# Side-chain swaps in an antibody Fv against a DUF982 protein

The target was a DUF982 domain-containing protein from Phyllobacterium: MDDVPFQSLVLRPARRGKPRHVSSVGQALAFLKNDWTHKQGPACLRAKLTCTGALEGHFSPVEARAAFLDALLDAGIRVEEGNTTFMETLTNTLRAVRE

Starting Fv (heavy chain HC and light chain LC, each numbered sequentially): VH: EVQLVESGGGLIQPGGSLRLSCVVSGFTSDNFLDSWIRQAPGKGLEWVSVIISSRSTAYADSVKGRFTISRDSSQNTLYLQMNSLRAEDTAVYYCARYDDYGHAWGQGTLVTVSS VL: DIQMTQSPSPLSASVGDRVTITCQASQDIFKDLNWYQQKPGKAPKLLIHDATSLQAGVPSRFSGSGSGTDFTFTISSLQPEDIATYYCQQLSGIPFTFGGGTKVEIK

Here is the predicted structure of the unmutated complex.
Amino acid sequence: MDDVPFQSLVLRPARRGKPRHVSSVGQALAFLKNDWTHKQGPACLRAKLTCTGALEGHFSPVEARAAFLDALLDAGIRVEEGNTTFMETLTNTLRAVRE
Amino acid sequence: EVQLVESGGGLIQPGGSLRLSCVVSGFTSDNFLDSWIRQAPGKGLEWVSVIISSRSTAYADSVKGRFTISRDSSQNTLYLQMNSLRAEDTAVYYCARYDDYGHAWGQGTLVTVSS
Amino acid sequence: DIQMTQSPSPLSASVGDRVTITCQASQDIFKDLNWYQQKPGKAPKLLIHDATSLQAGVPSRFSGSGSGTDFTFTISSLQPEDIATYYCQQLSGIPFTFGGGTKVEIK
Repeated sequence: MDDVPFQSLVLRPARRGKPRHVSSVGQALAFLKNDWTHKQGPACLRAKLTCTGALEGHFSPVEARAAFLDALLDAGIRVEEGNTTFMETLTNTLRAVRE
Repeated sequence: EVQLVESGGGLIQPGGSLRLSCVVSGFTSDNFLDSWIRQAPGKGLEWVSVIISSRSTAYADSVKGRFTISRDSSQNTLYLQMNSLRAEDTAVYYCARYDDYGHAWGQGTLVTVSS
Repeated sequence: DIQMTQSPSPLSASVGDRVTITCQASQDIFKDLNWYQQKPGKAPKLLIHDATSLQAGVPSRFSGSGSGTDFTFTISSLQPEDIATYYCQQLSGIPFTFGGGTKVEIK
């Protein structure tokens, strides 16, 4: 299944480490499966299932992002909404003109 | 501790419809997801459907387009609307809730689809 | 669909024996695997979630291990009340498929 973009989230780990940008359902799912260091619970499971379902076309990426955000907040992970950078904005504008 | 009780099973002819209900009682967290699982007589378990939210539902291919999972506004009753029933839908149907306290299953309700 | 191959089935053992049941997934499912116990005429009961995590209230003789494609469920010392059919289930991709089950019987 192809990855599905969504409006960026910036994750700030509790311990030392660089902020992590998550801007797609695939990146969110990878974080939940590979980088999750908190207790597994219903919020984390819901996020994994919703992200998986979104990649398979069963759920919307908006719902996947919301479920991912809920899991992050439940775990106490600091989250900020990311902004599109100048280069990302320019790239998206050029893509939209060509389509 | 959460408890689930299914109802609405019975004998139905092929092509018919049934609506299964699952009443959830006891303490449950705000974080949960609900599922239907079925087991044909003498066979293994088969996942049927999940409802993660009012907008996030999924189905096994064998039931997609015929079955609809939903919950009432209180979130204490889970439903499975089953249309266009076939002989291969004959099974015990279980509902289940996964919440912060665990993953609880009901005792099941039998659906028999037979001429 | 992700295929779950469960073995052995069936399985006979004596009280006190170490019982081992395996599940193999047709693709990487990470740790997204649950183990259930189903006694005759009863609903399934979750024993192990996330491949290795023991559900609260489940006796410590039950354990799970593995990740990726190969998973193992172990009863360290079989008790008479452990007569049941055991199922694995993957939760990595829709549909959330179960293994075929392993019926554990006492010799």

All structures and changes in binding came from prediction, not measurement.

1. The first variant combined HC T57V and LC I94K. HC T57 only grazed target H58 and F59, while LC I94 packed against both and made a backbone hydrogen bond to target E56. The variant was predicted to be a far weaker binder than the start, which remained the running best. No reliable bound structure emerged. Placing a charge against an aromatic patch was a plausible cause, although the swaps were not tested separately.

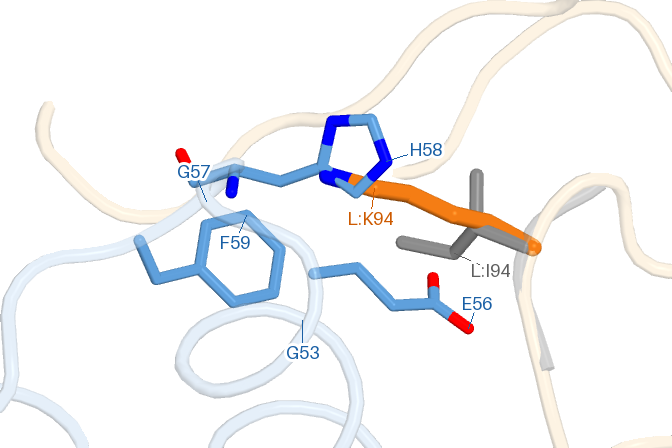
LC I94K on the earlier pose near target E56, H58 and F59, with the old side chain gray, the new one orange and target residues blue. Throughout, dashed lines are the polar contacts of just the one model drawn; a bond that most other predictions lack is treated as absent in the text.

2. Next came LC D50V with LC G93R. LC D50 lay against target Q40 and formed a salt bridge with target K48, and LC G93 hardly reached target T52 and E56. The model suggested that the pair enhanced recognition, so it became the running best. The valine kept the Q40 contact without the salt bridge, the arginine paired with E56, and hydrogen bonds appeared from HC N31 to target D74 and from HC Y98 to the target Q40 backbone. These gains may have outweighed the lost bridge, but neither swap could be credited alone.

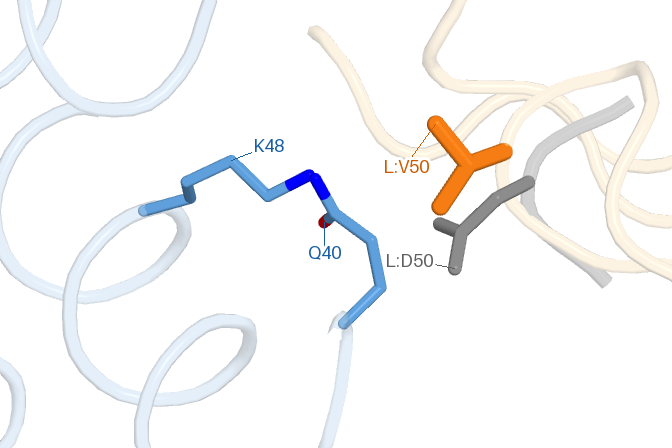
LC D50V beside target Q40 and K48.

3. HC D100F replaced an aspartate that rested on target P42, close to the like charge of target D74. The variant was predicted to bind much worse than the running best and was dropped. The phenylalanine contacted target A43 and D74, but the pose shifted: HC N31 traded its hydrogen bond to target D74 for one to target D70, and HC L33 lost target L45. Fitting the ring probably cost more than relieving the repulsion gained.

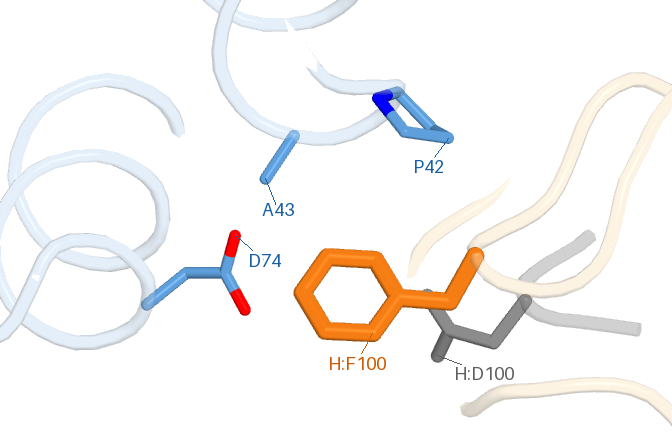
HC D100F near target P42, A43 and D74, with the old binder laid onto the new pose.

4. HC L33R changed a leucine that sat against target L45 and R46. The expected effect on affinity was strongly detrimental, so the leucine stayed. The arginine touched target L49 instead, while HC I52 lost target R46 and HC N31 lost target A43 and D74. A long, positive side chain likely suited a site between a leucine and another arginine poorly.

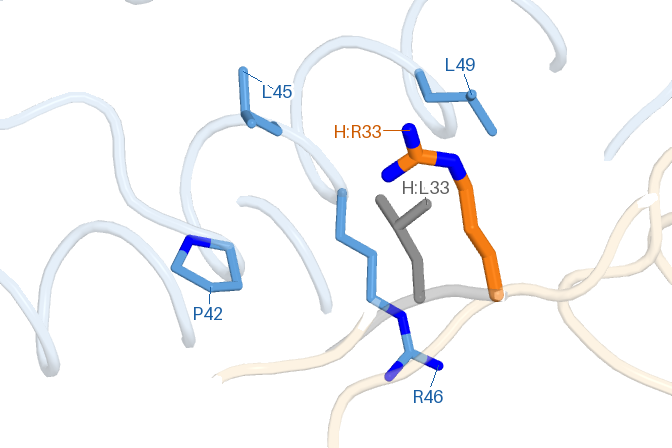
HC L33R among target P42, L45, R46 and L49.

5. The LC D32S variant, built from the running best, removed an aspartate that formed salt bridges with target K33 and K48. It was by far the weaker binder in the prediction and was discarded. The complex could not be modelled with confidence. A short, neutral serine presumably could not replace a carboxylate between these lysines.

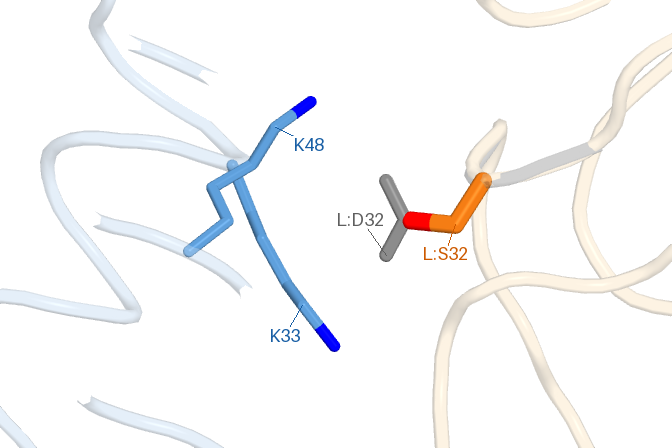
LC D32S on the earlier pose, with target K33 and K48.

6. HC S56V altered a serine that touched target F59 and hydrogen-bonded to target E63. According to the model, it improved recognition, and it joined the running best. The valine gave up the hydrogen bond but packed against both residues. Elsewhere, HC D30 gained a salt bridge with target R98, and HC I52 lost target F59. Covering the aromatic ring and the glutamate's carbon chain may have been worth more than a hydrogen bond that water could also supply.

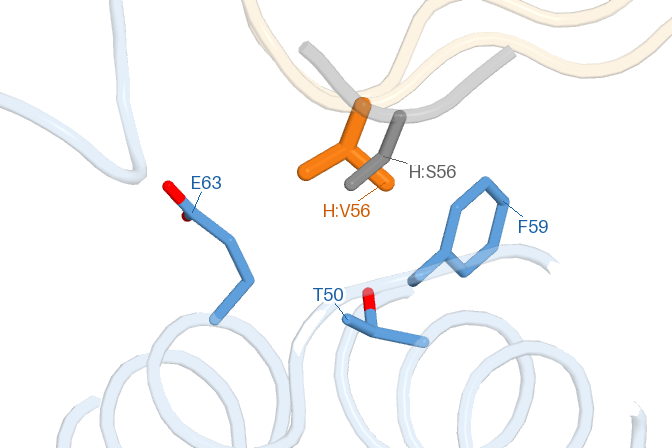
HC S56V beside target T50, F59 and E63.

7. LC S92R replaced a serine in only faint contact with target K33 and T52. The variant was predicted to bind much worse, leaving the running best unchanged. It had no dependable pose, but extra bulk and positive charge near target K33 were reasonable suspects. Sparse contacts did not necessarily mean spare room.

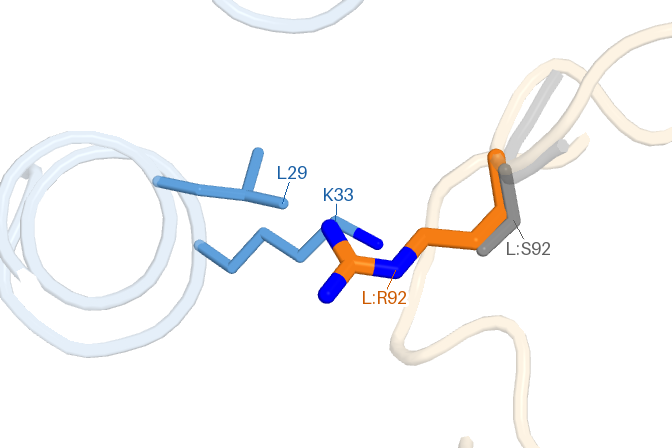
LC S92R on the earlier pose, with target L29 and K33.

8. HC S53Y changed a serine that just brushed target A96, V97 and E99, at the C-terminus. The computed effect on affinity was severely detrimental, and the serine was retained. The binding geometry was uncertain, so no contacts explained the loss. The ring may simply have been too large for the gap.

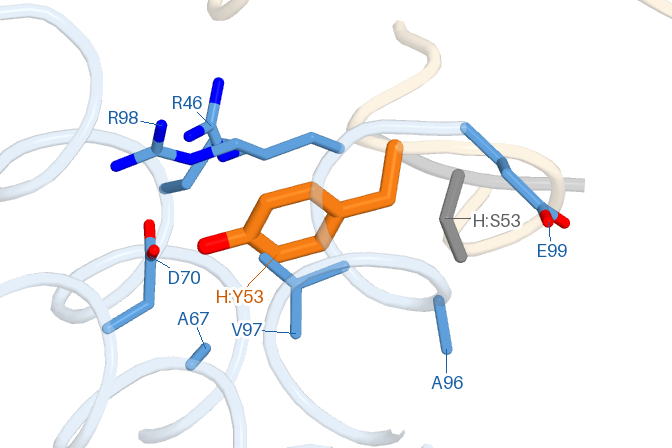
HC S53Y on the earlier pose, near target R46, A96, V97 and E99.

9. LC F96R was made from the running best, in which the phenylalanine leaned on target L49. The variant was modelled as a much weaker binder and was set aside. No convincing complex was found. The likely problem was exchanging a leucine's hydrophobic partner for a charged group that is costly to bury.

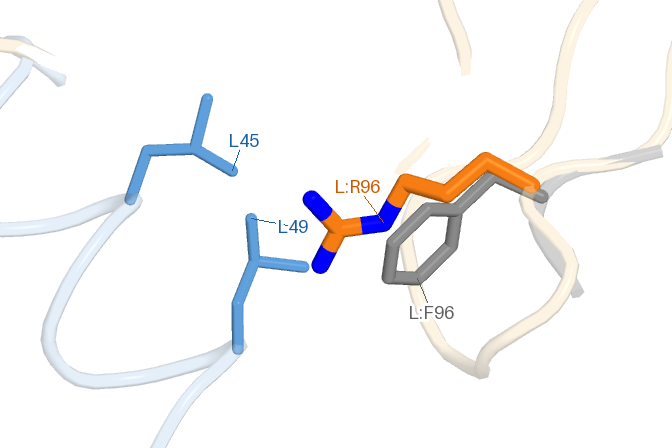
LC F96R on the earlier pose, with target L45 and L49.

10. HC I52L reshaped a side chain that packed against target R46 and L49. The model suggested that recognition was essentially unaffected, so the running best kept isoleucine. The leucine contacted target L49, T50 and F59 and made a backbone hydrogen bond to target R46, while the bridge from HC D30 to target R98 disappeared. Either aliphatic shape seemed to fit, with gains and losses perhaps cancelling.

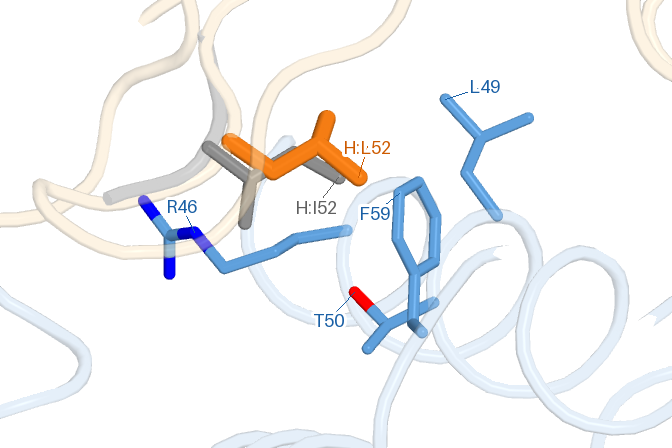
HC I52L among target R46, L49, T50 and F59.

11. HC N31S was paired with LC D32R. HC N31 touched target P42 and hydrogen-bonded to target R46 and D74, while LC D32 bridged target K33 and K48. The variant was predicted to bind far worse, and neither swap was kept. It could not be placed reliably on the target. Reversing the charge beside the lysines was a likely cause, consistent with variant 5, though losing the asparagine could also have mattered.

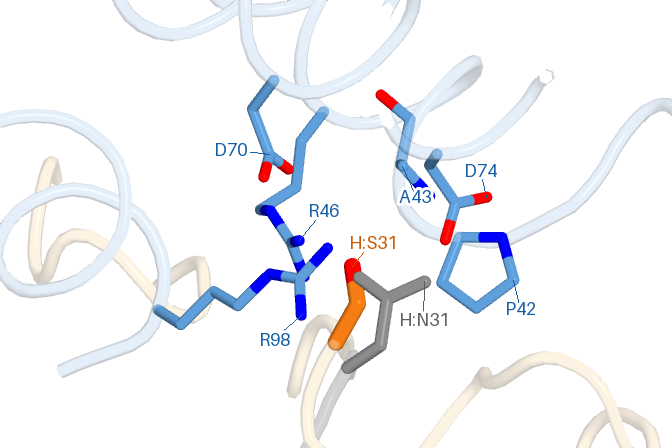
HC N31S on the earlier pose, near target P42, R46 and D74.

12. LC I94Y replaced the isoleucine lying against target H58 and F59. The expected effect on affinity was beneficial, making this the running best. The tyrosine kept those contacts, spread across target L49, T52, G53 and E56, and hydrogen-bonded to the target L49 backbone. Its own backbone bonded to target E56, although LC R93 lost its salt bridge there. A broad ring with a polar tip probably filled this surface more completely.

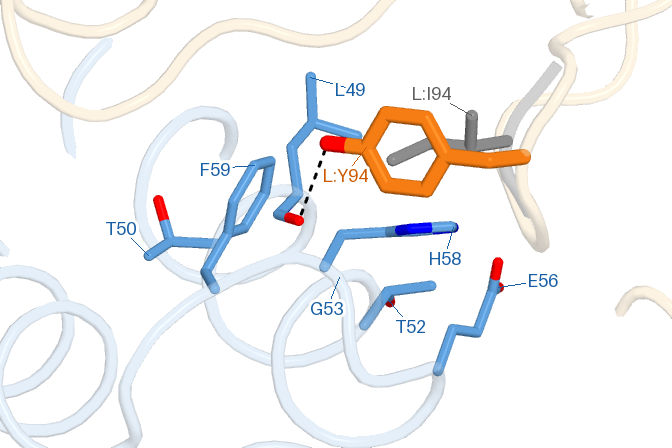
LC I94Y among target L49, T52, G53, E56, H58 and F59.

13. HC R55K and LC F96Y were introduced together into the running best. HC R55 packed and formed a salt bridge with target E63, and LC F96 contacted target L49. The variant was predicted to be the weaker binder by a wide margin and was dropped. No trustworthy pose showed why. Lysine's shorter reach, a hydroxyl in a hydrophobic contact, or both might have been responsible, conservative as the swaps looked.

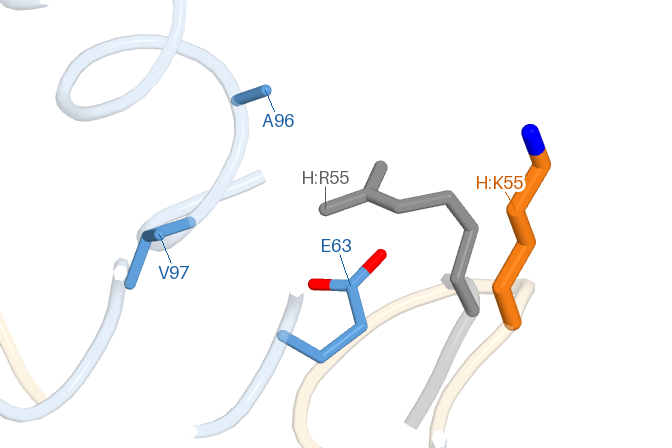
HC R55K on the earlier pose, with target E63, A96 and V97.

14. LC S92F came with LC R93N. LC S92 now hydrogen-bonded to target K33, whereas LC R93 only skimmed target M1, T52 and E56. The model indicated that the pair greatly hindered recognition, so the running best stood. The phenylalanine met target K33 without a hydrogen bond, the asparagine made little contact, and HC N31 and HC Y98 lost contacts along target Q40 to P42. Bulk at LC position 92 may have disturbed the fit, as suspected in variant 7, but its role was not isolated here.

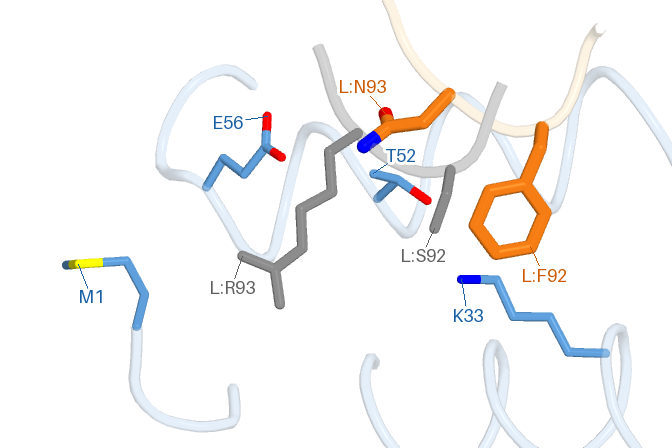
LC S92F and LC R93N with target M1, K33, T52 and E56.

15. HC Y98H changed a tyrosine that hydrogen-bonded to the target Q40 backbone and covered target G41, P42 and L45. The variant was predicted to bind about as well as the running best and was not adopted. The histidine kept only target L45, but HC L33 picked up target P42, which may have partly compensated for the smaller ring.

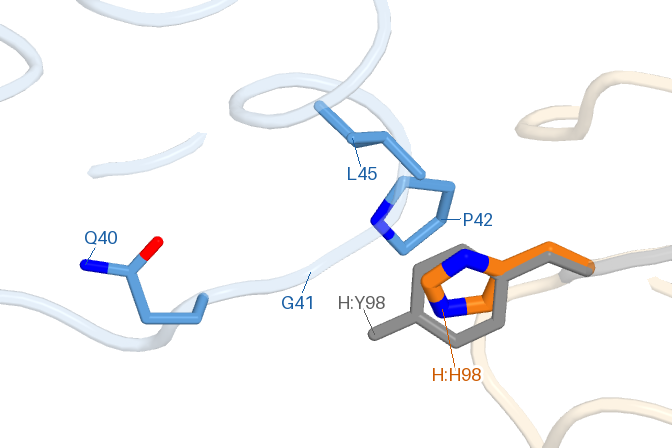
HC Y98H beside target Q40, G41, P42 and L45.

16. LC Y94L replaced the tyrosine spanning target L49, T52, G53, E56, H58 and F59. The computed effect on affinity was strongly detrimental, so tyrosine stayed. The leucine reached only target F59 and made no hydrogen bonds. LC R93 regained its bridge to target E56, which apparently could not make up for the ring's coverage and polar anchoring.

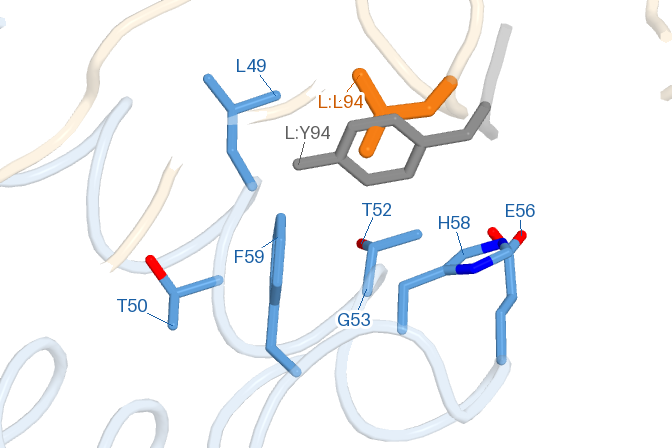
LC Y94L among target L49, T52, G53, E56, H58 and F59.

17. The LC F30D variant was built from the running best, whose phenylalanine rested against target K33. It was predicted to be neither appreciably stronger nor weaker and was not carried forward. The aspartate still packed against that lysine and added a salt bridge. The cost of stripping water from the charges may have offset their attraction.

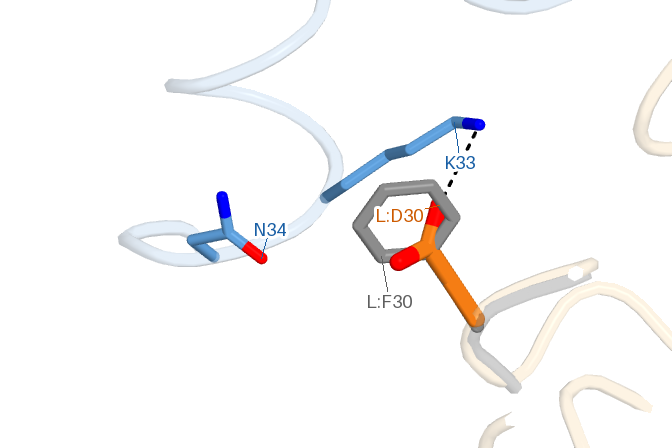
LC F30D beside target K33 and N34.

The overall best was variant 12, carrying HC S56V, LC D50V, LC G93R and LC I94Y. It had a confidently modelled interface and was predicted to bind far better than the start.

Final sequence: VH: EVQLVESGGGLIQPGGSLRLSCVVSGFTSDNFLDSWIRQAPGKGLEWVSVIISSRVTAYADSVKGRFTISRDSSQNTLYLQMNSLRAEDTAVYYCARYDDYGHAWGQGTLVTVSS VL: DIQMTQSPSPLSASVGDRVTITCQASQDIFKDLNWYQQKPGKAPKLLIHVATSLQAGVPSRFSGSGSGTDFTFTISSLQPEDIATYYCQQLSRYPFTFGGGTKVEIK

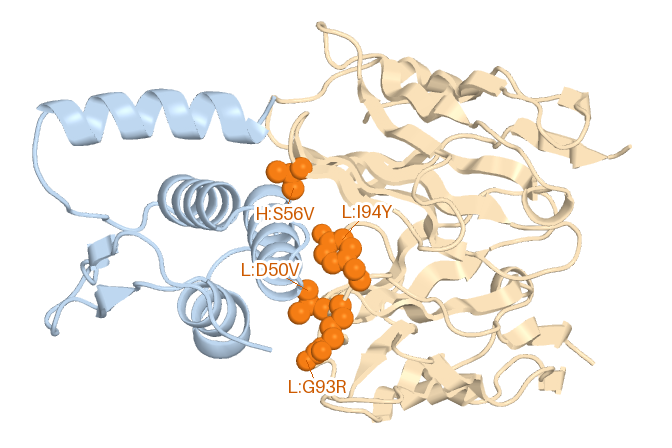
The whole final complex, with the target pale blue, the binder pale orange and side chains that differ from the start as orange spheres.

The predictions favored hydrophobic coverage of target L45, L49 and F59. Tyrosine was the best residue tried at LC 94, combining broad packing with a hydrogen bond to the target backbone. Around it, they favored phenylalanine at LC 96, leucine at HC 33, valine at HC 56, and isoleucine or leucine at HC 52. Among polar contacts, the clearest preference was for an acid at LC 32, facing target K33 and K48, with a small serine nearby at LC 92. HC N31 against target R46 and HC R55 against target E63 looked worth keeping, although neither was changed alone. Histidine at HC 98 and aspartate at LC 30 were tolerated.

The swaps to avoid, by these predictions, were arginine at the hydrophobic HC 33 and LC 96, loss of the LC 32 carboxylate, and bulky side chains at HC 53, HC 100 or LC 92.